# Antibody Fv variants against a RidA family protein

The target is a RidA family protein from Actinomycetes.

Target sequence: MSRRSIEIPGLHHGKAPIPQASLVGPLLVSSGINGLDPDSGTVPETVDGQVSLIFSNIGRILEAAGGAVGDIAKLTFFVRDRAARAVIDPHWVAMFPDAASRPARHTLEQPLADPLLIQCELIAYVAAL

Starting Fv, with heavy and light chains each numbered sequentially: VH: EVQLVQSGAEVKKPGSSVKVSCKASGGSISNMYISWVRQAPGQGLEWMGVILSSSGYTNYAQKFQGRVTITADESTSTAYMELSSLRSEDTAVYYCARERWQSYYLDYWGQGTLVTVSS VL: NFMLTQPHSVSESPGKTVTISCTRSSGSIDDEFVQWYQQRPGSAPTTVIYEDKNRPSGVPDRFSGSIDSSSNSASLTISGLKTEDEADYYCQSSDSSDDIIVFGGGTKLTVL

In silico complex, binder last:
């Protein structure tokens, strides 16, 4: 079983030797997914802006791996403030509208480095592989 | 789409201070990393320091530590660089630039402000 | 801290290729991104390469950036040289542990 690193131009962890995600067979596991716009380099000052970009960046990671939203098994969110859960909910329902077919979700409160208010991790099983 | 517009040229005497402004448009300055860079006539680029106003974070190059103060006013989307105890060798063009988070890439530059220090 | 060393000047004929080096004195060039800026007299610097190898929109593909781990250096390569490429070129890197930016000394490119 071979492993392939997934890189997205403009989505990086500085120059730390950390890919945006790793694909081992059909198993896709991400590193930290940030509310970073890969084209402009902007991190929005609001939780909603960062959440919106996190969900877009999930899409970019899935596309780069040859996967789809339906392949997502779990999202884990790291937040400075649990109030962010209410901000996540509309984006979560929009991406996963079928209540009988939602991935697992967990939210953890913790410190995050400036300018991050929220960060996400993804686990997916890319069935087409 | 970020534009950085700096204050006009200044002539200063040795021992005085100068405060250069840098007004941002196309976004709120609060989550922008704004770096300051200077260039003496005929010389290279020299980084002075950075601010992230949303957190109050600043960091200064060791050469300027104790003489430079970088501040920001979020209500006017303006960053400031103040250099004190001016000497003739501080004559330079002073630039502000937006720094991309984690890559240290200065992707948008102000037009530059000439500060001349002469007696 | 560290230094980035560039040649003071390089020259080459139109249509040819030039390479401008940028050598890091301490720490690994691989650990931090390298940017390259072009500056014409009287103007602010503009970007030709960012994050080691990326070109901003509008920069022609004859500009390329590369990293050489064995010499601890970065390079800017300009192929198909044109007279409008005559400018000063600065490399720039950083030290993320101290959160600082360092510029190279600059290279004057002359197109003869």
């Amino acid at each position: 079983m071979s492993r392939r690193s997934i890189e997205i131009p403009g989505l990086h962890h500085g120059k730390a030797p950390i890919p945006q995600a790793s694909l081992v067979g059909p198993l896709l596991v991400s590193s930290g997914i940030n509310g970073l716009d890969p084209d402009s380099g902007t991190v929005p000052e609001t939780v909603d802006g960062q959440v919106s970009l996190i969900f877009s960046n999930i899409g970019r990671i899935l596309e780069a791996a040859g996967g789809a939203v339906g392949d997502i098994a779990k999202l884990t969110f790291f937040v400075r403030d649990r109030a962010a859960r209410a901000v996540i909910d509309p984006h979560w329902v929009a991406m996963f509208p079928d209540a009988a077919s939602r991935p697992a979700r967990h939210t953890l409160e913790q410190p995050l480095a400036d300018p991050l208010l929220i960060q996400c991790e993804l686990i997916a099983y890319v069935a087409a592989l | 789409e970020v534009q950085l517009v700096q204050s006009g040229a200044e002539v200063k005497k040795p021992g005085s201070s100068v405060k250069v402004s840098c007004k941002a448009s196309g976004g709120s300055i609060s989550n922008m990393y704004i770096s300051w860079v200077r260039q003496a006539p005929g010389q290279g680029l020299e980084w002075m320091g950075v601010i992230l106003s949303s957190s109050g974070y600043t960091n200064y190059a060791q050469k300027f530590q104790g003489r430079v103060t970088i501040t920001a006013d979020e209500s006017t989307s303006t960053a400031y660089m103040e250099l004190s105890s001016l000497r003739s060798e501080d004559t330079a063009v002073y630039y502000c630039a937006r720094e991309r988070w984690q890559s240290y890439y200065l992707d948008y530059w102000g037009q530059g402000t000439l500060v001349t220090v002469s007696s | 801290n560290f230094m980035l060393t560039q040649p003071h000047s390089v020259s080459e004929s139109p249509g040819k290729t030039v390479t401008i080096s940028c050598t890091r004195s301490s720490g690994s060039i691989d650990d931090e991104f390298v940017q390259w800026y072009q500056q014409r007299p009287g103007s602010a610097p503009t970007t030709v390469i960012y994050e080691d190898k990326n070109r901003p929109s509008g920069v022609p593909d004859r500009f390329s950036g590369s990293i050489d781990s064995s010499s601890n250096s970065a390079s800017l390569t300009i192929s198909g040289l044109k007279t409008e490429d005559e400018a000063d070129y600065y490399c720039q890197s950083s030290d993320s542990s101290d959160d600082i930016i360092v510029f190279g000394g600059g290279t004057k490119l002359t197109v003869l």

Every structure and outcome described here comes from a model's prediction, not from an experiment.

## Heavy Y33L + heavy R100L + light D31A

The predicted binding call for this variant is a loss against the starting design. In CDR-H1, heavy Y33 rests against target P115, whereas leucine finds no lasting contact. In CDR-H3, heavy R100 hydrogen-bonds to the target D39 backbone and lies along S40 and G41; leucine, with no side-chain donor, keeps only the G41 contact. Light 31 grazes target K15 either way. The heavy mutations are the likelier causes, though neither is tested alone.

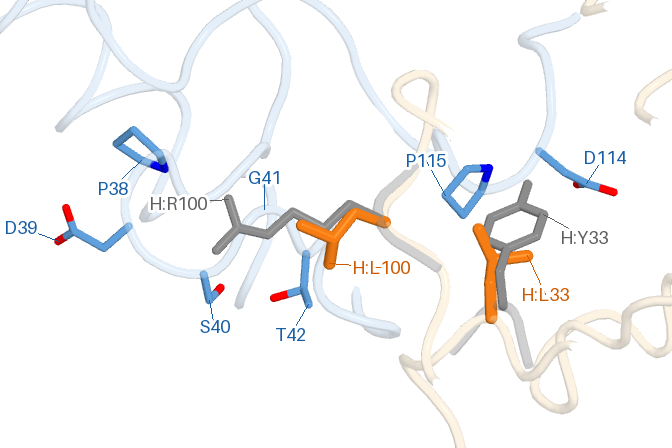
Heavy R100L and Y33L near target P38 to T42, D114 and P115, with old side chains gray, new ones orange and target residues blue. Only one of the repeated predictions is pictured each time, with dashes for its possible hydrogen bonds; the text follows the consensus of the predictions, so the two can differ.

## Light D31E + light F33S + light D52N

This variant is predicted to fall far short of the running best, still the starting design, and has no reliable bound pose. Before the change, light F33 in CDR-L1 covers target H12, G14 and K15, and light D52 in CDR-L2 forms a salt bridge with that lysine. Removing the ring and the charge together plausibly leaves little to hold this target loop.

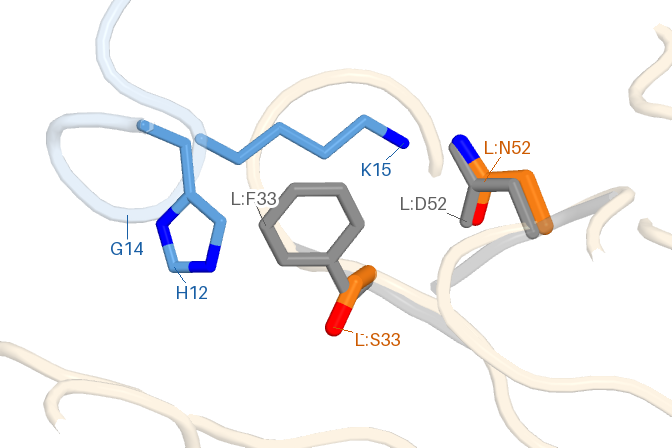
Light F33S and D52N, laid onto the earlier pose, beside target H12, G14 and K15.

## Heavy Q102T + heavy S103H + light D31Y

What follows from these mutations is a severe impairment of modelled binding. The variant cannot be placed with confidence. Heavy Q102 originally leans on target H13, while heavy S103 and light D31 only brush target H12 and K15, respectively. Threonine may lack the reach, or the new rings may crowd the loop.

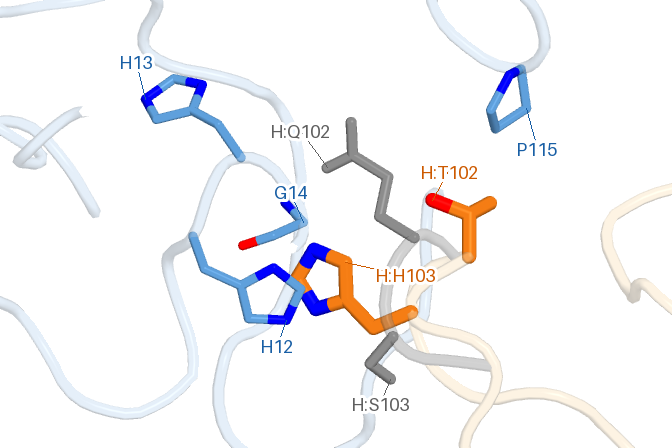
Heavy Q102T and S103H, laid onto the earlier pose, with target H12, H13, G14 and P115.

## Heavy L52I

For heavy L52I, the computed result is a large loss of binding relative to the running best. Heavy L52 in CDR-H2 sits against target D114, and no trustworthy pose emerges with isoleucine. The two side chains are alike in size and hydrophobicity, so branching next to the backbone may be what fits poorly.

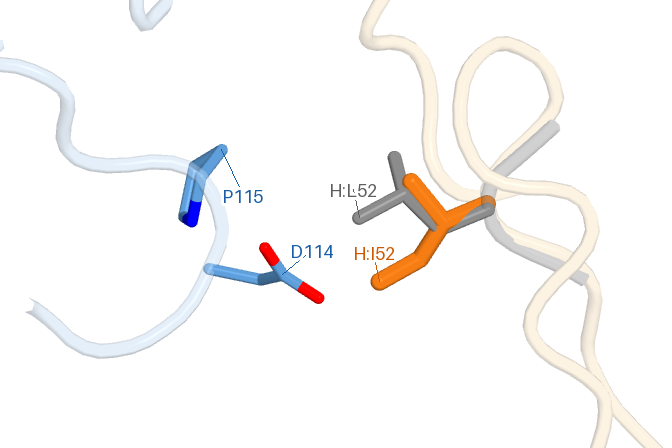
Heavy L52I, laid onto the earlier pose, next to target D114 and P115.

## Heavy L52V + heavy R98E + heavy S103N

With these mutations, the binder is expected to grip the target far worse. Its placement is uncertain. Heavy R98 in CDR-H3 ordinarily hydrogen-bonds to target T42 and the S40 backbone. Glutamate cannot donate such bonds and brings negative charge toward an acidic loop. Valine also repeats the early branching at heavy 52, so the blame may be shared.

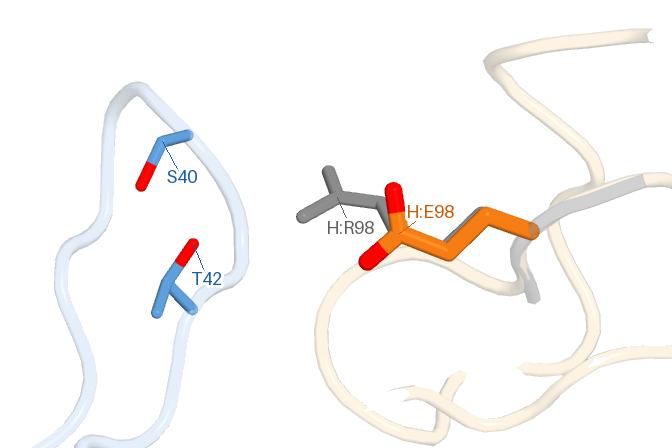
Heavy R98E, laid onto the earlier pose, facing target S40 and T42.

## Heavy S28I + heavy R98N + heavy D107S

Predicted binding after these mutations: greatly reduced. Isoleucine at heavy 28 gives up serine's hydrogen bond to target E45. Heavy N98 still bonds to the target S40 backbone but not to T42, and heavy 107 loses its faint contact with target S40. New bonds from heavy R100 and W101 to the target backbone apparently do not compensate.

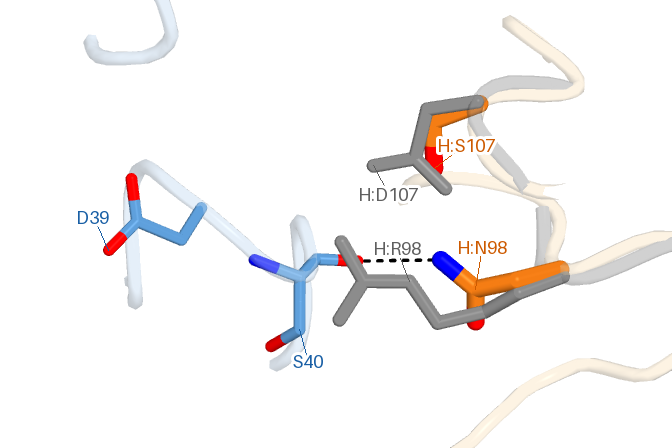
Heavy R98N and D107S near target D39 and S40, with the old binder laid onto the new pose.

## Heavy M32F

The computed binding call for heavy M32F is a loss. Methionine has no stable target contact, and phenylalanine only skims target T42. Elsewhere, heavy S28 loses its bond to target E45, heavy R98 its bond to target T42, and heavy L52 its contact with target D114. The bulkier ring may be nudging the neighboring binder loops out of place.

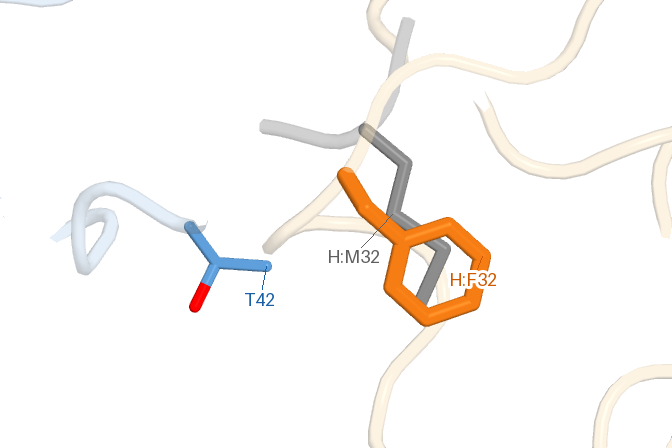
Heavy M32F beside target T42.

## Light D30G

Assessed by prediction, light D30G performs much like the running best. The hydrogen bond from light 30 to target K15 uses the binder's backbone and survives with glycine, which suggests that the side chain is dispensable. The mutation is not carried forward.

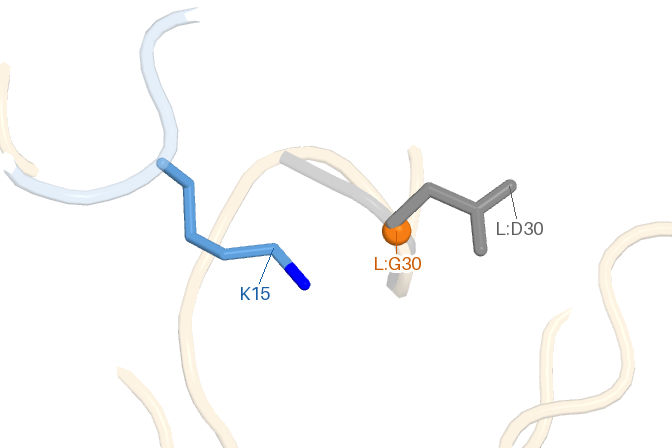
Light D30G beside target K15.

## Heavy Y33H

Heavy Y33H brings a severe impairment of predicted binding. No dependable pose is found. Tyrosine's broad ring is a natural partner for target P115, and the smaller, more polar histidine probably covers the proline less well. Leucine's earlier loss of this contact fits that reading.

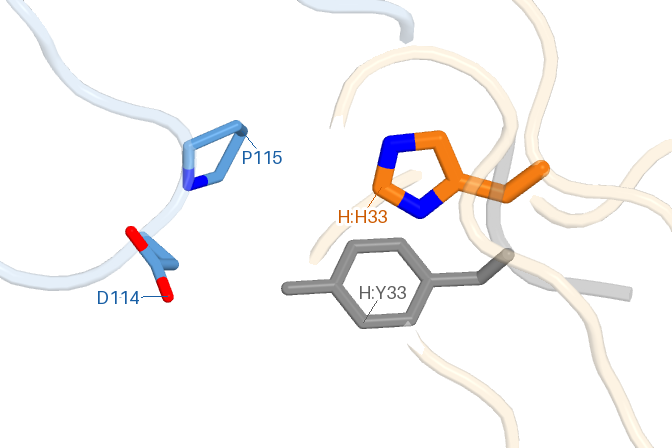
Heavy Y33H with target D114 and P115.

## Heavy L52Y + heavy S55N + heavy W101V

Modelled binding for this variant shows a large loss relative to the running best. The complex has no well-defined arrangement. Heavy W101 normally nestles among target N34, V43, P115 and L116 and bonds to the D114 backbone, a span valine is unlikely to fill. The other mutations alter heavy L52 and S55, which both contact target D114, and may also contribute.

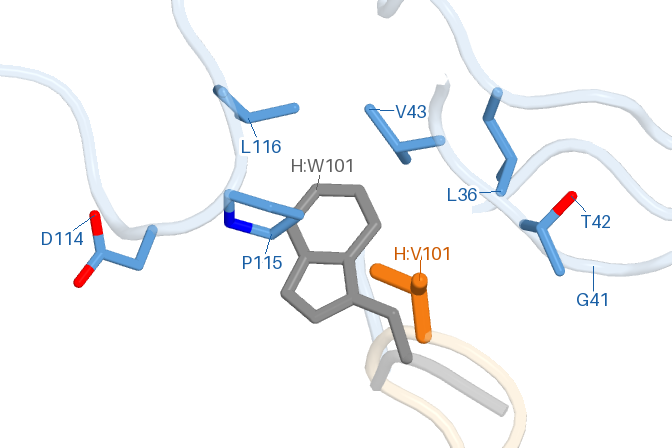
Heavy W101V among target L36, G41 to V43 and D114 to L116.

## Heavy S30G + heavy W101Y + light F33W

With these mutations, the binder is predicted to grip the target better. Heavy Y101 keeps tryptophan's contacts with target V43 and P115, leaves N34, D114 and L116, and reaches L36. Its backbone also hydrogen-bonds to target H12 and the G41 backbone. Light W33 lays a larger ring over target H12, G14 and K15, while heavy G30 gives up serine's bond to target E45.

A better aromatic fit may outweigh the lost contacts, but no single mutation can be credited. All three are carried forward in the new running best.

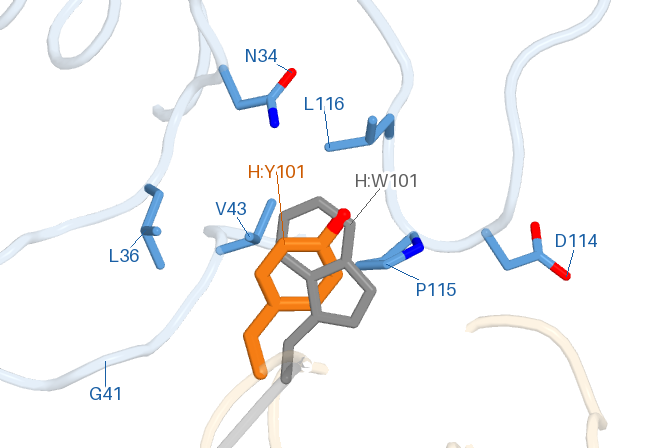
Heavy W101Y among target N34, L36, G41, V43 and D114 to L116.

## Heavy G30Y + heavy R98A + light W33D

Expected binding after these mutations: sharply reduced. No convincing pose remains. Alanine cannot supply the bond from heavy R98 to the target S40 backbone, and aspartate at light 33 removes the ring covering target H12, G14 and K15. Either could explain the drop, as could added bulk at heavy 30.

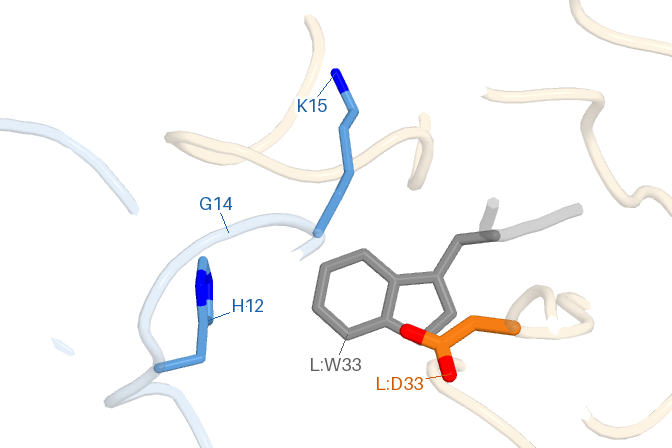
Light W33D beside target H12, G14 and K15.

## Heavy Q102D

The predicted binding call for heavy Q102D is a large loss. In the running best, heavy Q102 lies against target G14 and bonds to its backbone, and aspartate does likewise. Light W33 loses touch with target H12, but the contacts hardly explain so large a drop. One possibility is the cost of partly burying a charge.

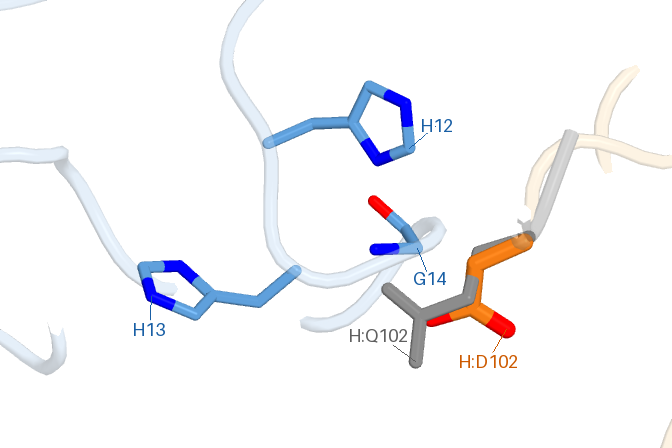
Heavy Q102D with target H12, H13 and G14.

## Heavy N31D

The heavy N31D variant is predicted to outperform the running best. This CDR-H1 position stays against target P44 and gains a hydrogen bond to the E45 backbone, despite bringing like charges close. Heavy S54 now meets target E45, heavy R98 rests on target T42, and heavy R100 bonds to the target S40 backbone. Closer seating along this loop may outweigh the repulsion. The mutation is carried forward.

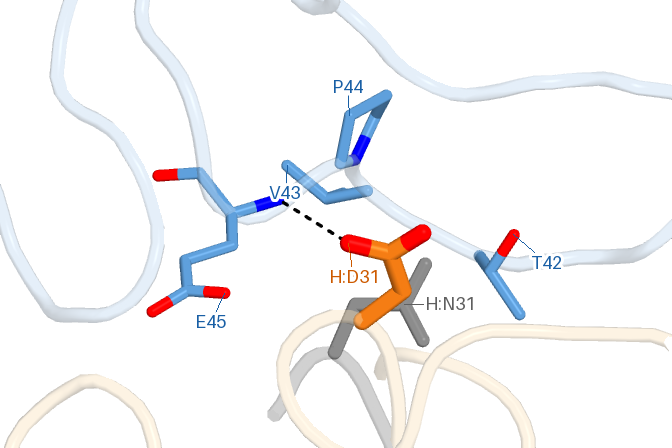
Heavy N31D alongside target T42, V43, P44 and E45.

## Heavy G30I + heavy R100A + light D31I

What follows for computed binding is a severe impairment. Heavy I30 gains contact with target E45, and light 31 remains marginal at target K15. Alanine at heavy 100 loses arginine's bonds to the target D39 and S40 backbone and scarcely reaches G41. That is the likeliest cause, echoing the variant containing heavy R100L, though it is not isolated.

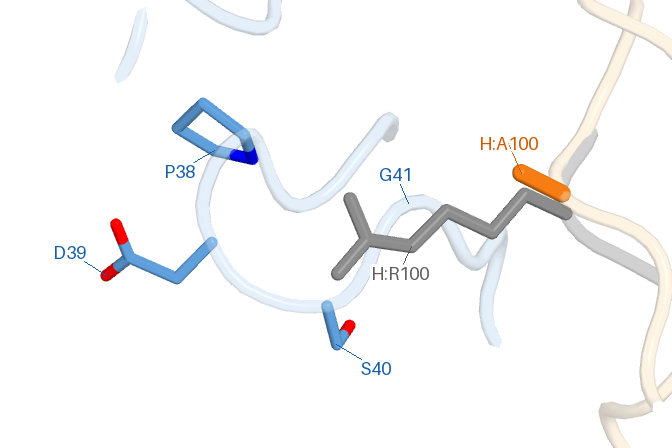
Heavy R100A near target P38, D39, S40 and G41.

## Heavy S30G + heavy N31D + heavy W101Y + light F33W

The best design overall carries these four mutations and is predicted to bind far better than the starting Fv.

Final sequence: VH: EVQLVQSGAEVKKPGSSVKVSCKASGGSIGDMYISWVRQAPGQGLEWMGVILSSSGYTNYAQKFQGRVTITADESTSTAYMELSSLRSEDTAVYYCARERYQSYYLDYWGQGTLVTVSS VL: NFMLTQPHSVSESPGKTVTISCTRSSGSIDDEWVQWYQQRPGSAPTTVIYEDKNRPSGVPDRFSGSIDSSSNSASLTISGLKTEDEADYYCQSSDSSDDIIVFGGGTKLTVL

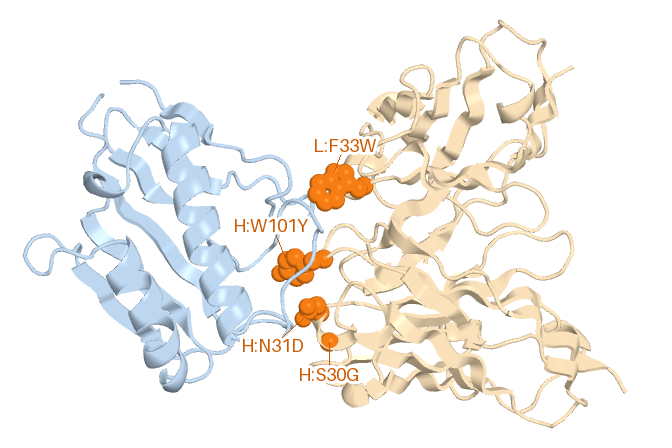
The whole final complex, with the target pale blue, the binder pale orange and side chains that differ from the start as orange spheres.

## What the target wants from a binder

The predictions favor aromatic rings against the target's loops: tyrosine at heavy 101 among target L36, V43 and P115, and tryptophan at light 33 over target H12, G14 and K15, although these two arrive together. Near target P115, they favor leucine at heavy 52 and tyrosine at heavy 33, even though the latter is not a steady contact in the final complex.

They also favor polar groups that reach the target's backbone: arginines at heavy 98 and 100 for target D39 and S40, neutral glutamine at heavy 102 for target G14, and aspartate at heavy 31 for target E45. The best design keeps light D52 paired with target K15 and heavy S55 with target D114, while light 30 appears to need only its backbone.

Single mutations argue against isoleucine at heavy 52, histidine at heavy 33, phenylalanine at heavy 32 and aspartate at heavy 102. Combined mutations argue, less directly, against replacing either arginine or putting small side chains at heavy 101 and light 33.